A nanobody against a bacterial ribosome-associated protein

The starting design is a nanobody that sits against a bacterial ribosome-associated protein mainly through CDR2, CDR3 and the nearby framework. All structures and effects on binding described here come from computer modelling, and none is measured.

Target: MSADFIKLDQFLKVTNTVQSGGEAKLLIRSGEVTVNGVMELRRGRKLYDRDVVALEGVSFTVEMAAGNEPESEPT

Starting nanobody: EVQLVESGGGLVQPGRSLTLSCAASGFTIFRIIMGWYRQAPGKQRELVALIFSDAIIKADSVKGRFTISRDNAKNSIYLQMNSLRPEDTALYYCAKPKEVNPDSDEHVEYYWGQGTQVTVSS

Computed backbone of the complex, before any changes:
Amino acid sequence: MSADFIKLDQFLKVTNTVQSGGEAKLLIRSGEVTVNGVMELRRGRKLYDRDVVALEGVSFTVEMAAGNEPESEPT
Amino acid sequence: EVQLVESGGGLVQPGRSLTLSCAASGFTIFRIIMGWYRQAPGKQRELVALIFSDAIIKADSVKGRFTISRDNAKNSIYLQMNSLRPEDTALYYCAKPKEVNPDSDEHVEYYWGQGTQVTVSS
């Protein structure tokens, strides 16, 4: 997860929208997912900073920023 | 054993703020994917905010009002909730996936806390 992007199927898994990659693929191929308001059918669609993923009346924004806010290193 | 213990919920008036805490034990939270989820009565559980590495995913319904953060020294994550509204009323859960392999089609299981209730009512 250190890249500038997250793939759409990975997004659906880490957000607990689906419980498996197989389920993510089926949901994406059904045409129910949009990215920035445009239907997306590719499970490998790269999501960058400020991209908005929407399905069934809910939406989520990806924020890719250097470092997380107030985080300290373990000692 | 992995445990997640949420705290900080309560009854507050609209427009007020609360800070939720999730104390983790059984693993070190450093660079681990963790998130806050909520479930209102009669509704499905929904993601509020997720934090991992250098990225945050946030539900648009709380954008600009809620902030997720991590304190590795206290092995805890937090949810700062500002400008609370009645629709934010829910049981709030802290969670992490047991294992995440982004290239795997395998089923992903989660560790969940017990939840902390947030009620926003005048």

Numbering runs sequentially along each chain, without an antibody scheme. CDR2 lies alongside a target strand, with nanobody Ile56, Lys58 and framework Asp60 forming backbone hydrogen bonds to target Glu63, Thr61 and Ser59. Nanobody Leu47, Leu50 and Ile57 cover a largely nonpolar patch around target Phe11, Val14 and Phe60, while CDR3 reaches target Gln10, Lys13 and Gln19.

The first design carries Ala55Leu in CDR2, and predicted binding is greatly improved. Alanine meets only target Met64, whereas leucine also reaches Asp4, Phe5, Ile6 and Val62. The longer side chain probably fills a hydrophobic recess and shields it from water. CDR3 also gains backbone bonds to target Gly21 and Gly22. This becomes the best design so far.

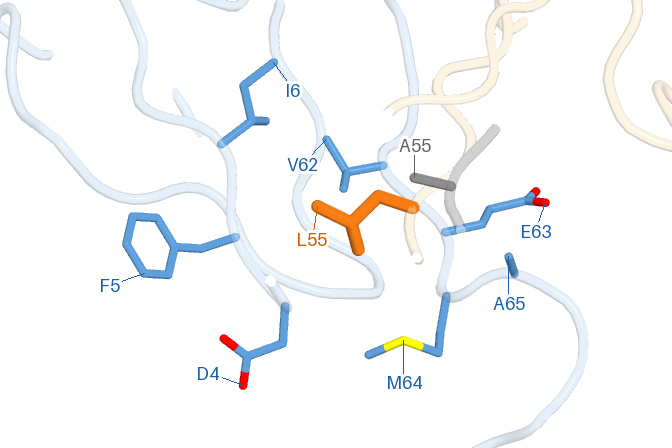
Ala55Leu is shown with the old side chain gray, the new one orange, and target residues including Phe5, Ile6, Val62 and Met64 blue. These views use one predicted model apiece and draw its polar contacts as dashes; a bond that most other predictions lack is treated as absent in the text.

With Asp105Ser in CDR3, predicted binding is essentially unchanged. Aspartate forms a salt bridge with target Arg43 and backbone bonds with target Gly21 and Gly22, while serine only grazes Gly21. These polar contacts seem to add little, perhaps because water competes for them. Asp105 stays.

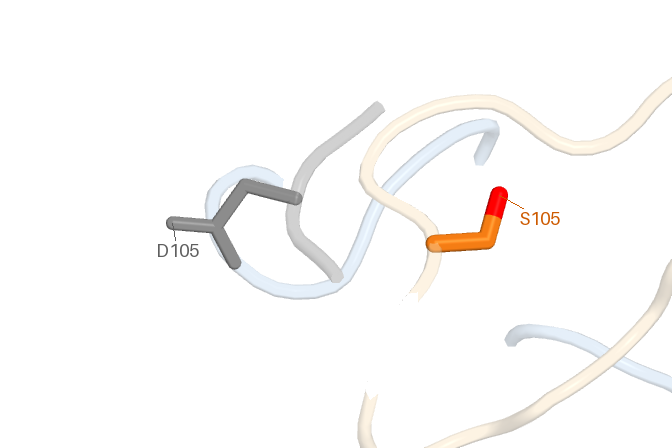
Asp105Ser is shown with the old binder overlaid on the new pose and no target residue near enough to draw.

Ile56Met + Ile57Val + Asp105Pro is computed to be strongly unfavorable. Met56 keeps the backbone bond to target Glu63, the shorter Val57 loses target Ile6, and Pro105 gives up aspartate's polar contacts. Thinner hydrophobic packing or a stiffer loop could contribute, but this design cannot separate them. None is kept.

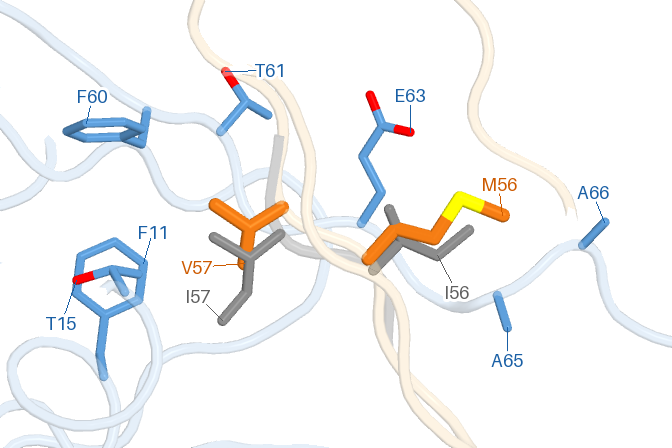
Ile56Met and Ile57Val appear with target Phe11, Phe60, Glu63 and Ala65.

Ile56Met alone makes the nanobody less likely to bind, by the model. Methionine retains isoleucine's contacts and adds side-chain contact with target Glu63. Some CDR3 bonds disappear, but similar losses were tolerated with Asp105Ser, so the contacts do not explain the result. Ile56 remains.

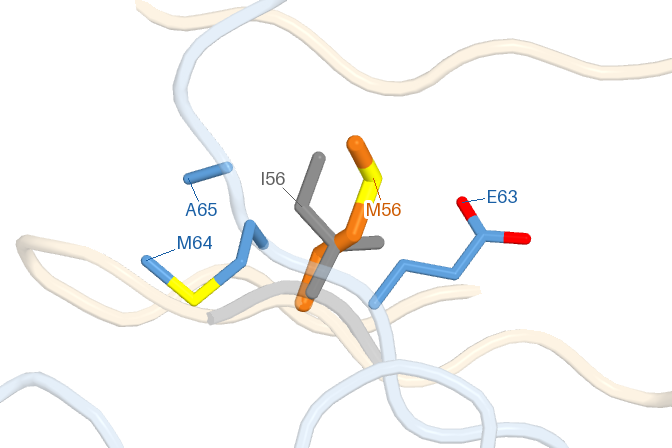
Ile56Met appears beside target Glu63, Met64 and Ala65.

Next comes Leu55Ile, and predicted binding is sharply reduced. Isoleucine holds target Phe5 and Met64 but loses Asp4, Ile6 and Val62. The two side chains are equal in size, so shape is the likely cause: isoleucine branches closer to the backbone and seems to fit the recess less well. Leu55 is retained.

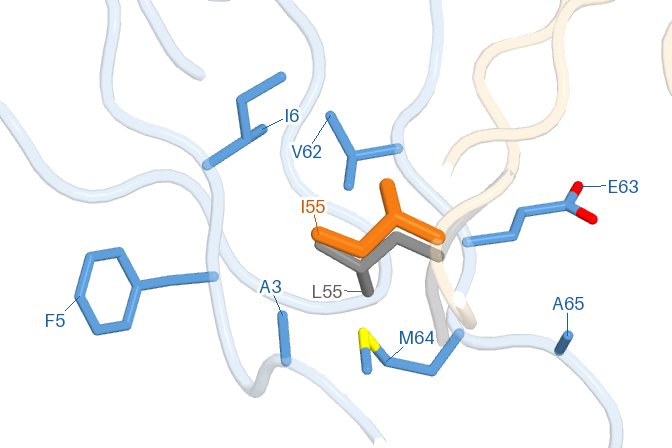
Leu55Ile is drawn among target Phe5, Ile6, Val62 and Met64.

Pro102Leu in CDR3 is computed to be about neutral. Either residue rests against target Gln10. Leu102 adds a backbone hydrogen bond to target Lys13, while nanobody Tyr37 loses touch with target Asn16. Proline's rigid ring appears unnecessary here, but the mutation is not adopted.

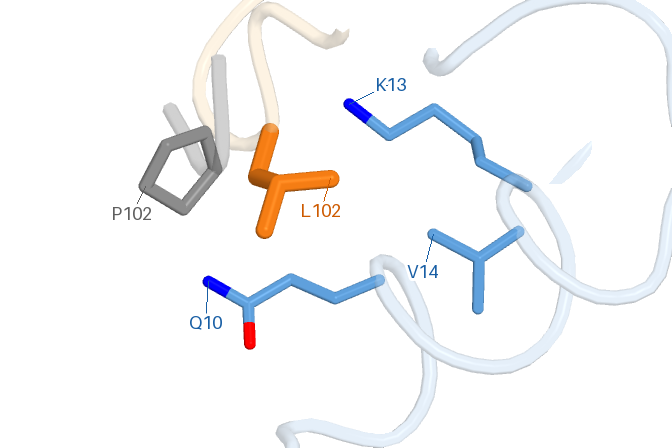
Pro102Leu is shown near target Gln10, Lys13 and Val14.

Ala59His in CDR2 leaves the design about as likely to bind, by the model. Histidine keeps contact with target Phe60 and extends to target Val58, while some CDR3 hydrogen bonds are lost. There seems to be room for a larger residue without a net benefit, and Ala59 stays.

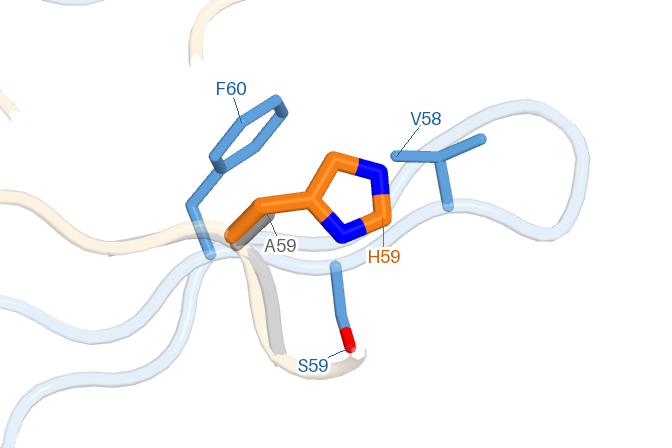
Ala59His lies beside target Val58, Ser59 and Phe60.

For Tyr110Leu in CDR3, predicted binding is practically unchanged. Tyrosine hydrogen-bonds to the backbone of target Lys13 and Val14, whereas leucine merely brushes target Asn16. Those bonds therefore look dispensable. The best design so far still carries only Ala55Leu.

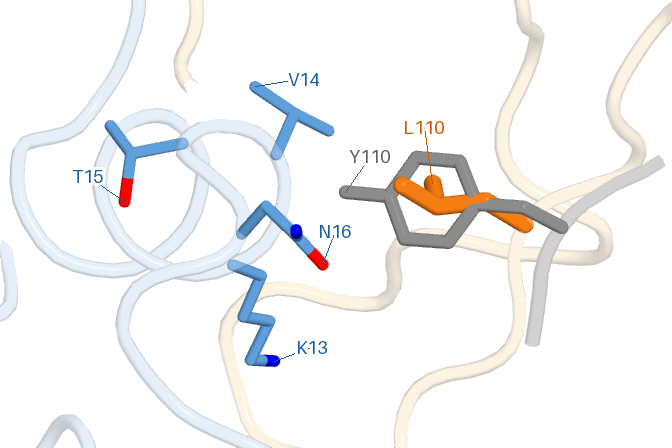
Tyr110Leu is shown with target Lys13 through Asn16.

Ile33Tyr in CDR1 is computed to be favorable. Isoleucine scarcely reaches target Val14, but tyrosine lies against both Val14 and Ile6. Its ring plausibly covers more of this nonpolar surface, even though nanobody Leu55 loses target Phe5 and Val62. Tyr33 joins Leu55 in the best design so far.

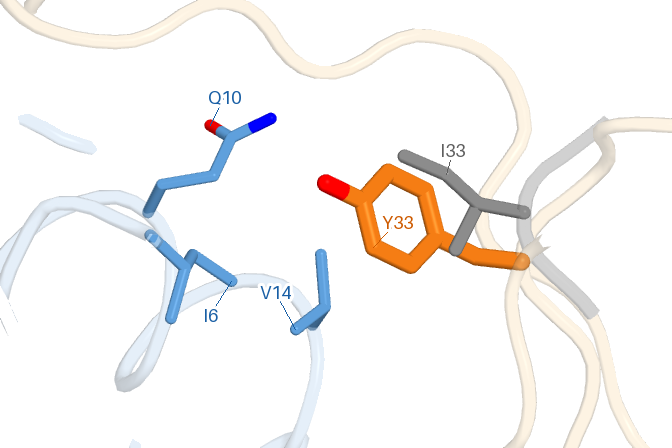
Ile33Tyr appears with target Ile6, Gln10 and Val14.

On this background, Tyr110Gly reduces predicted binding. Glycine makes no lasting contact, losing both tyrosine's hydrogen bonds and its packing against target Asn16. Since leucine was tolerated earlier, the likelier problem is lost bulk or a more flexible backbone. The mutation is dropped.

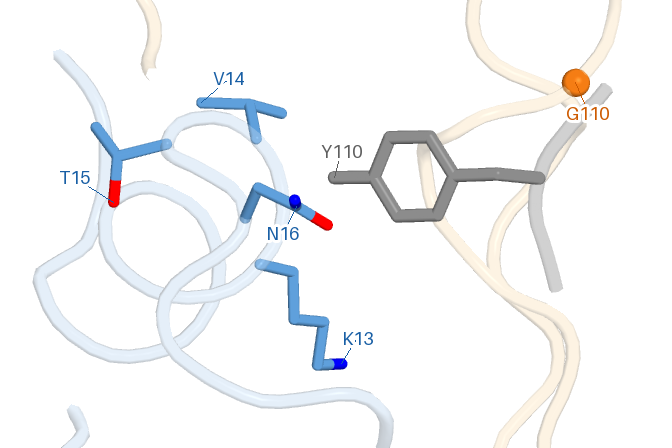
Tyr110Gly is shown with target Lys13 through Asn16.

Asp54Thr + Leu55Asp + Asp103Glu is far less likely to bind, by the model. Thr54 loses the backbone pairing with target Ala65, and Glu103 loses the salt bridge to target Lys7. Asp55 bonds to the backbone of target Ala65 but leaves target Ile6. A charge in that hydrophobic recess is probably costly, although its share is not isolated. All are discarded.

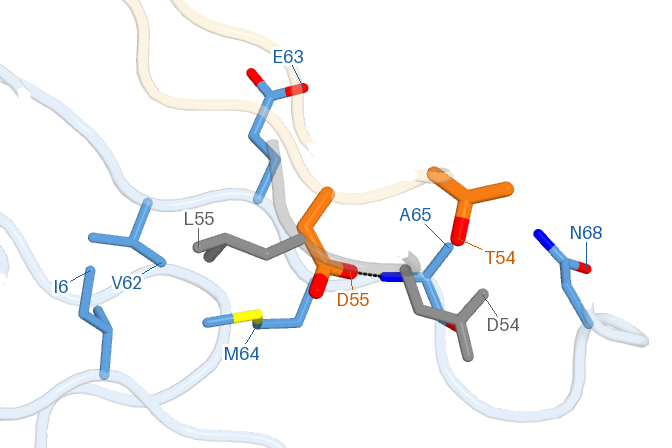
Asp54Thr and Leu55Asp appear with target Ile6, Met64, Ala65 and Asn68.

With Asp54Arg + Lys58Tyr + Tyr110Phe, predicted binding is improved. Arg54 keeps the backbone bond to target Ala65 and adds salt bridges to target Asp4 and Glu69, acidic neighbors that should suit a positive charge. Tyr58 preserves strand pairing and leans on target Glu63. Phe110 lacks tyrosine's hydrogen bonds but sits against target Val14 and Asn16. No single mutation can be credited, and all three enter the best design so far.

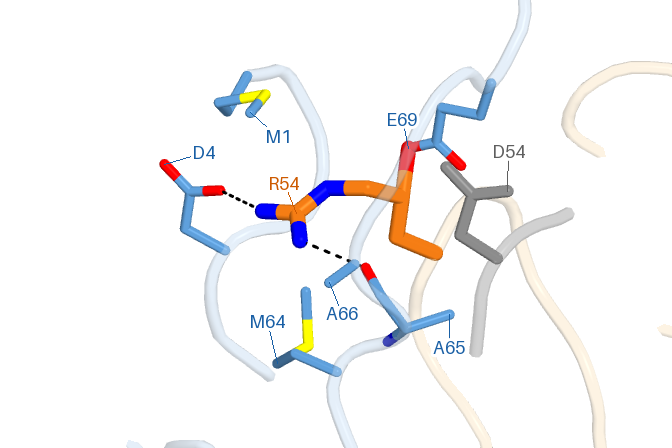
Asp54Arg is shown with target Asp4, Ala65 and Glu69.

Val100Asp in CDR3 is computed to be unfavorable. Valine nestles against target Gln10 and makes a backbone hydrogen bond to it, while aspartate offers a hydrogen bond without the packing. Nearby, nanobody Pro102 and Asp103 lose their hold on target Lys7, suggesting that the loop shifts. Val100 stays.

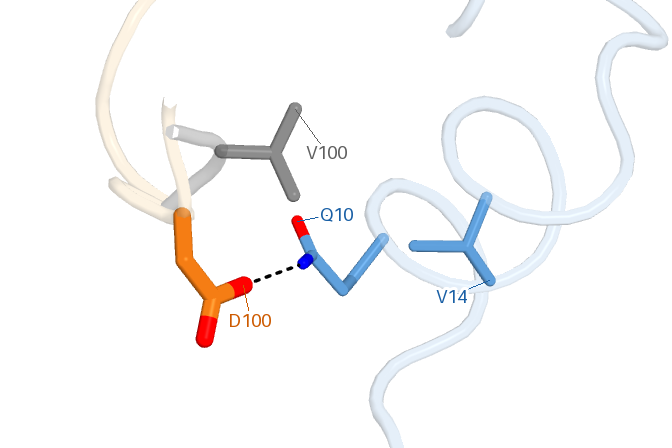
Val100Asp is drawn near target Gln10 and Val14.

Arg31Ile + Val100Asp + Pro102Leu reduces predicted binding. Ile31 loses arginine's bond to the backbone of target Glu71, Asp100 has no stable partner, and Leu102 trades contact with target Lys7 and Gln10 for a backbone bond to Lys13. Val100Asp may account for the decline, given its effect alone. None is carried forward.

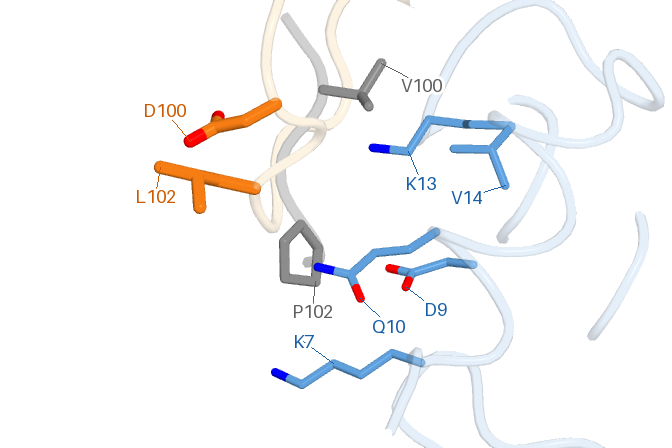
Val100Asp and Pro102Leu appear with target Lys7, Gln10 and Lys13.

Phe30Tyr in CDR1 leaves predicted binding much the same. The ring still meets target Glu73 but no longer Ser72, and the added hydroxyl finds no hydrogen-bond partner on the target's tail. Phe30 remains.

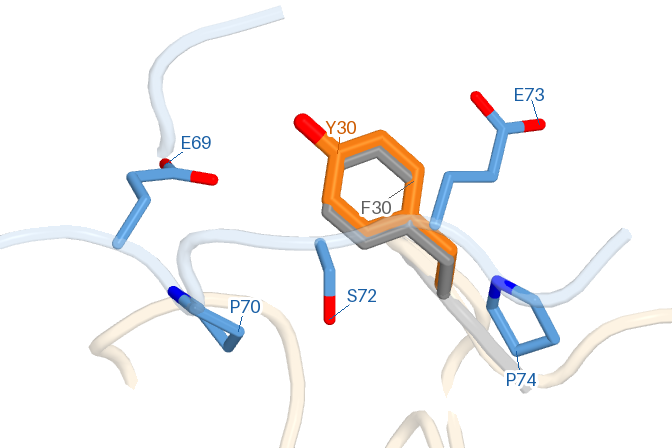
Phe30Tyr lies near target Pro70, Ser72 and Glu73.

Phe30Ser + Pro97Val + Val100Asp is computed to be roughly neutral. Ser30 lets go of the target's tail and Asp100 only skims target Gln10, while Val97 meets target Val14 more fully than proline does. That packing may offset the cost of Asp100, but it is not tested alone. The combination is not kept.

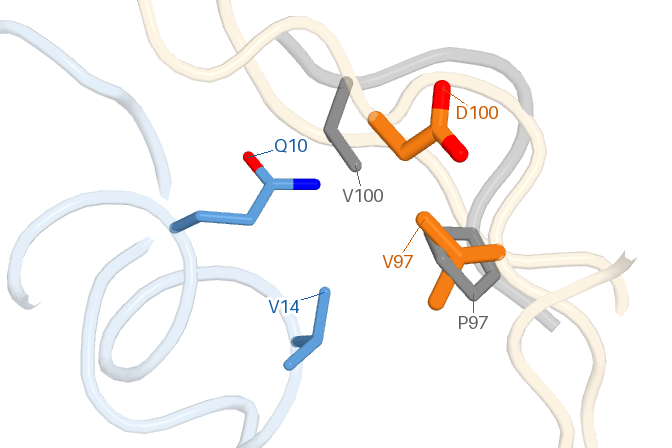
Pro97Val and Val100Asp are shown with target Gln10 and Val14.

The best design overall is Ile33Tyr + Asp54Arg + Ala55Leu + Lys58Tyr + Tyr110Phe, with predicted binding greatly improved over the start and a confidently modelled interface.

Final nanobody: EVQLVESGGGLVQPGRSLTLSCAASGFTIFRIYMGWYRQAPGKQRELVALIFSRLIIYADSVKGRFTISRDNAKNSIYLQMNSLRPEDTALYYCAKPKEVNPDSDEHVEFYWGQGTQVTVSS

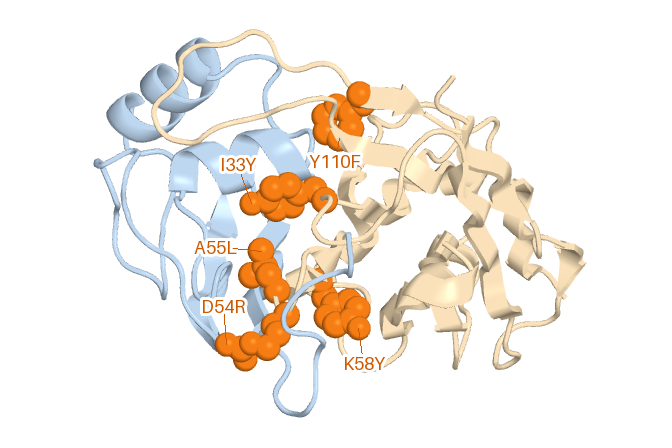
The final complex shows the target in pale blue and the nanobody in pale orange, with side chains that differ from the start as orange spheres.

Against this target, the predictions favor a binder that pairs its CDR2 backbone with the target strand and covers the adjoining hydrophobic surface with well-fitted side chains. The clearest preferences are leucine at nanobody position 55, against target Ile6 and Met64, and tyrosine at 33, over target Ile6 and Val14. They also favor keeping Ile56, Val100 and a bulky residue at 110. Arg54 near target Asp4 and Glu69, Tyr58 and Phe110 are supported as a group. Nanobody positions 30, 59, 102 and 105 tolerate the single mutations tried. The predictions argue against alanine, isoleucine and probably a charge at 55, methionine at 56, glycine at 110 and, in most settings tried, aspartate at 100.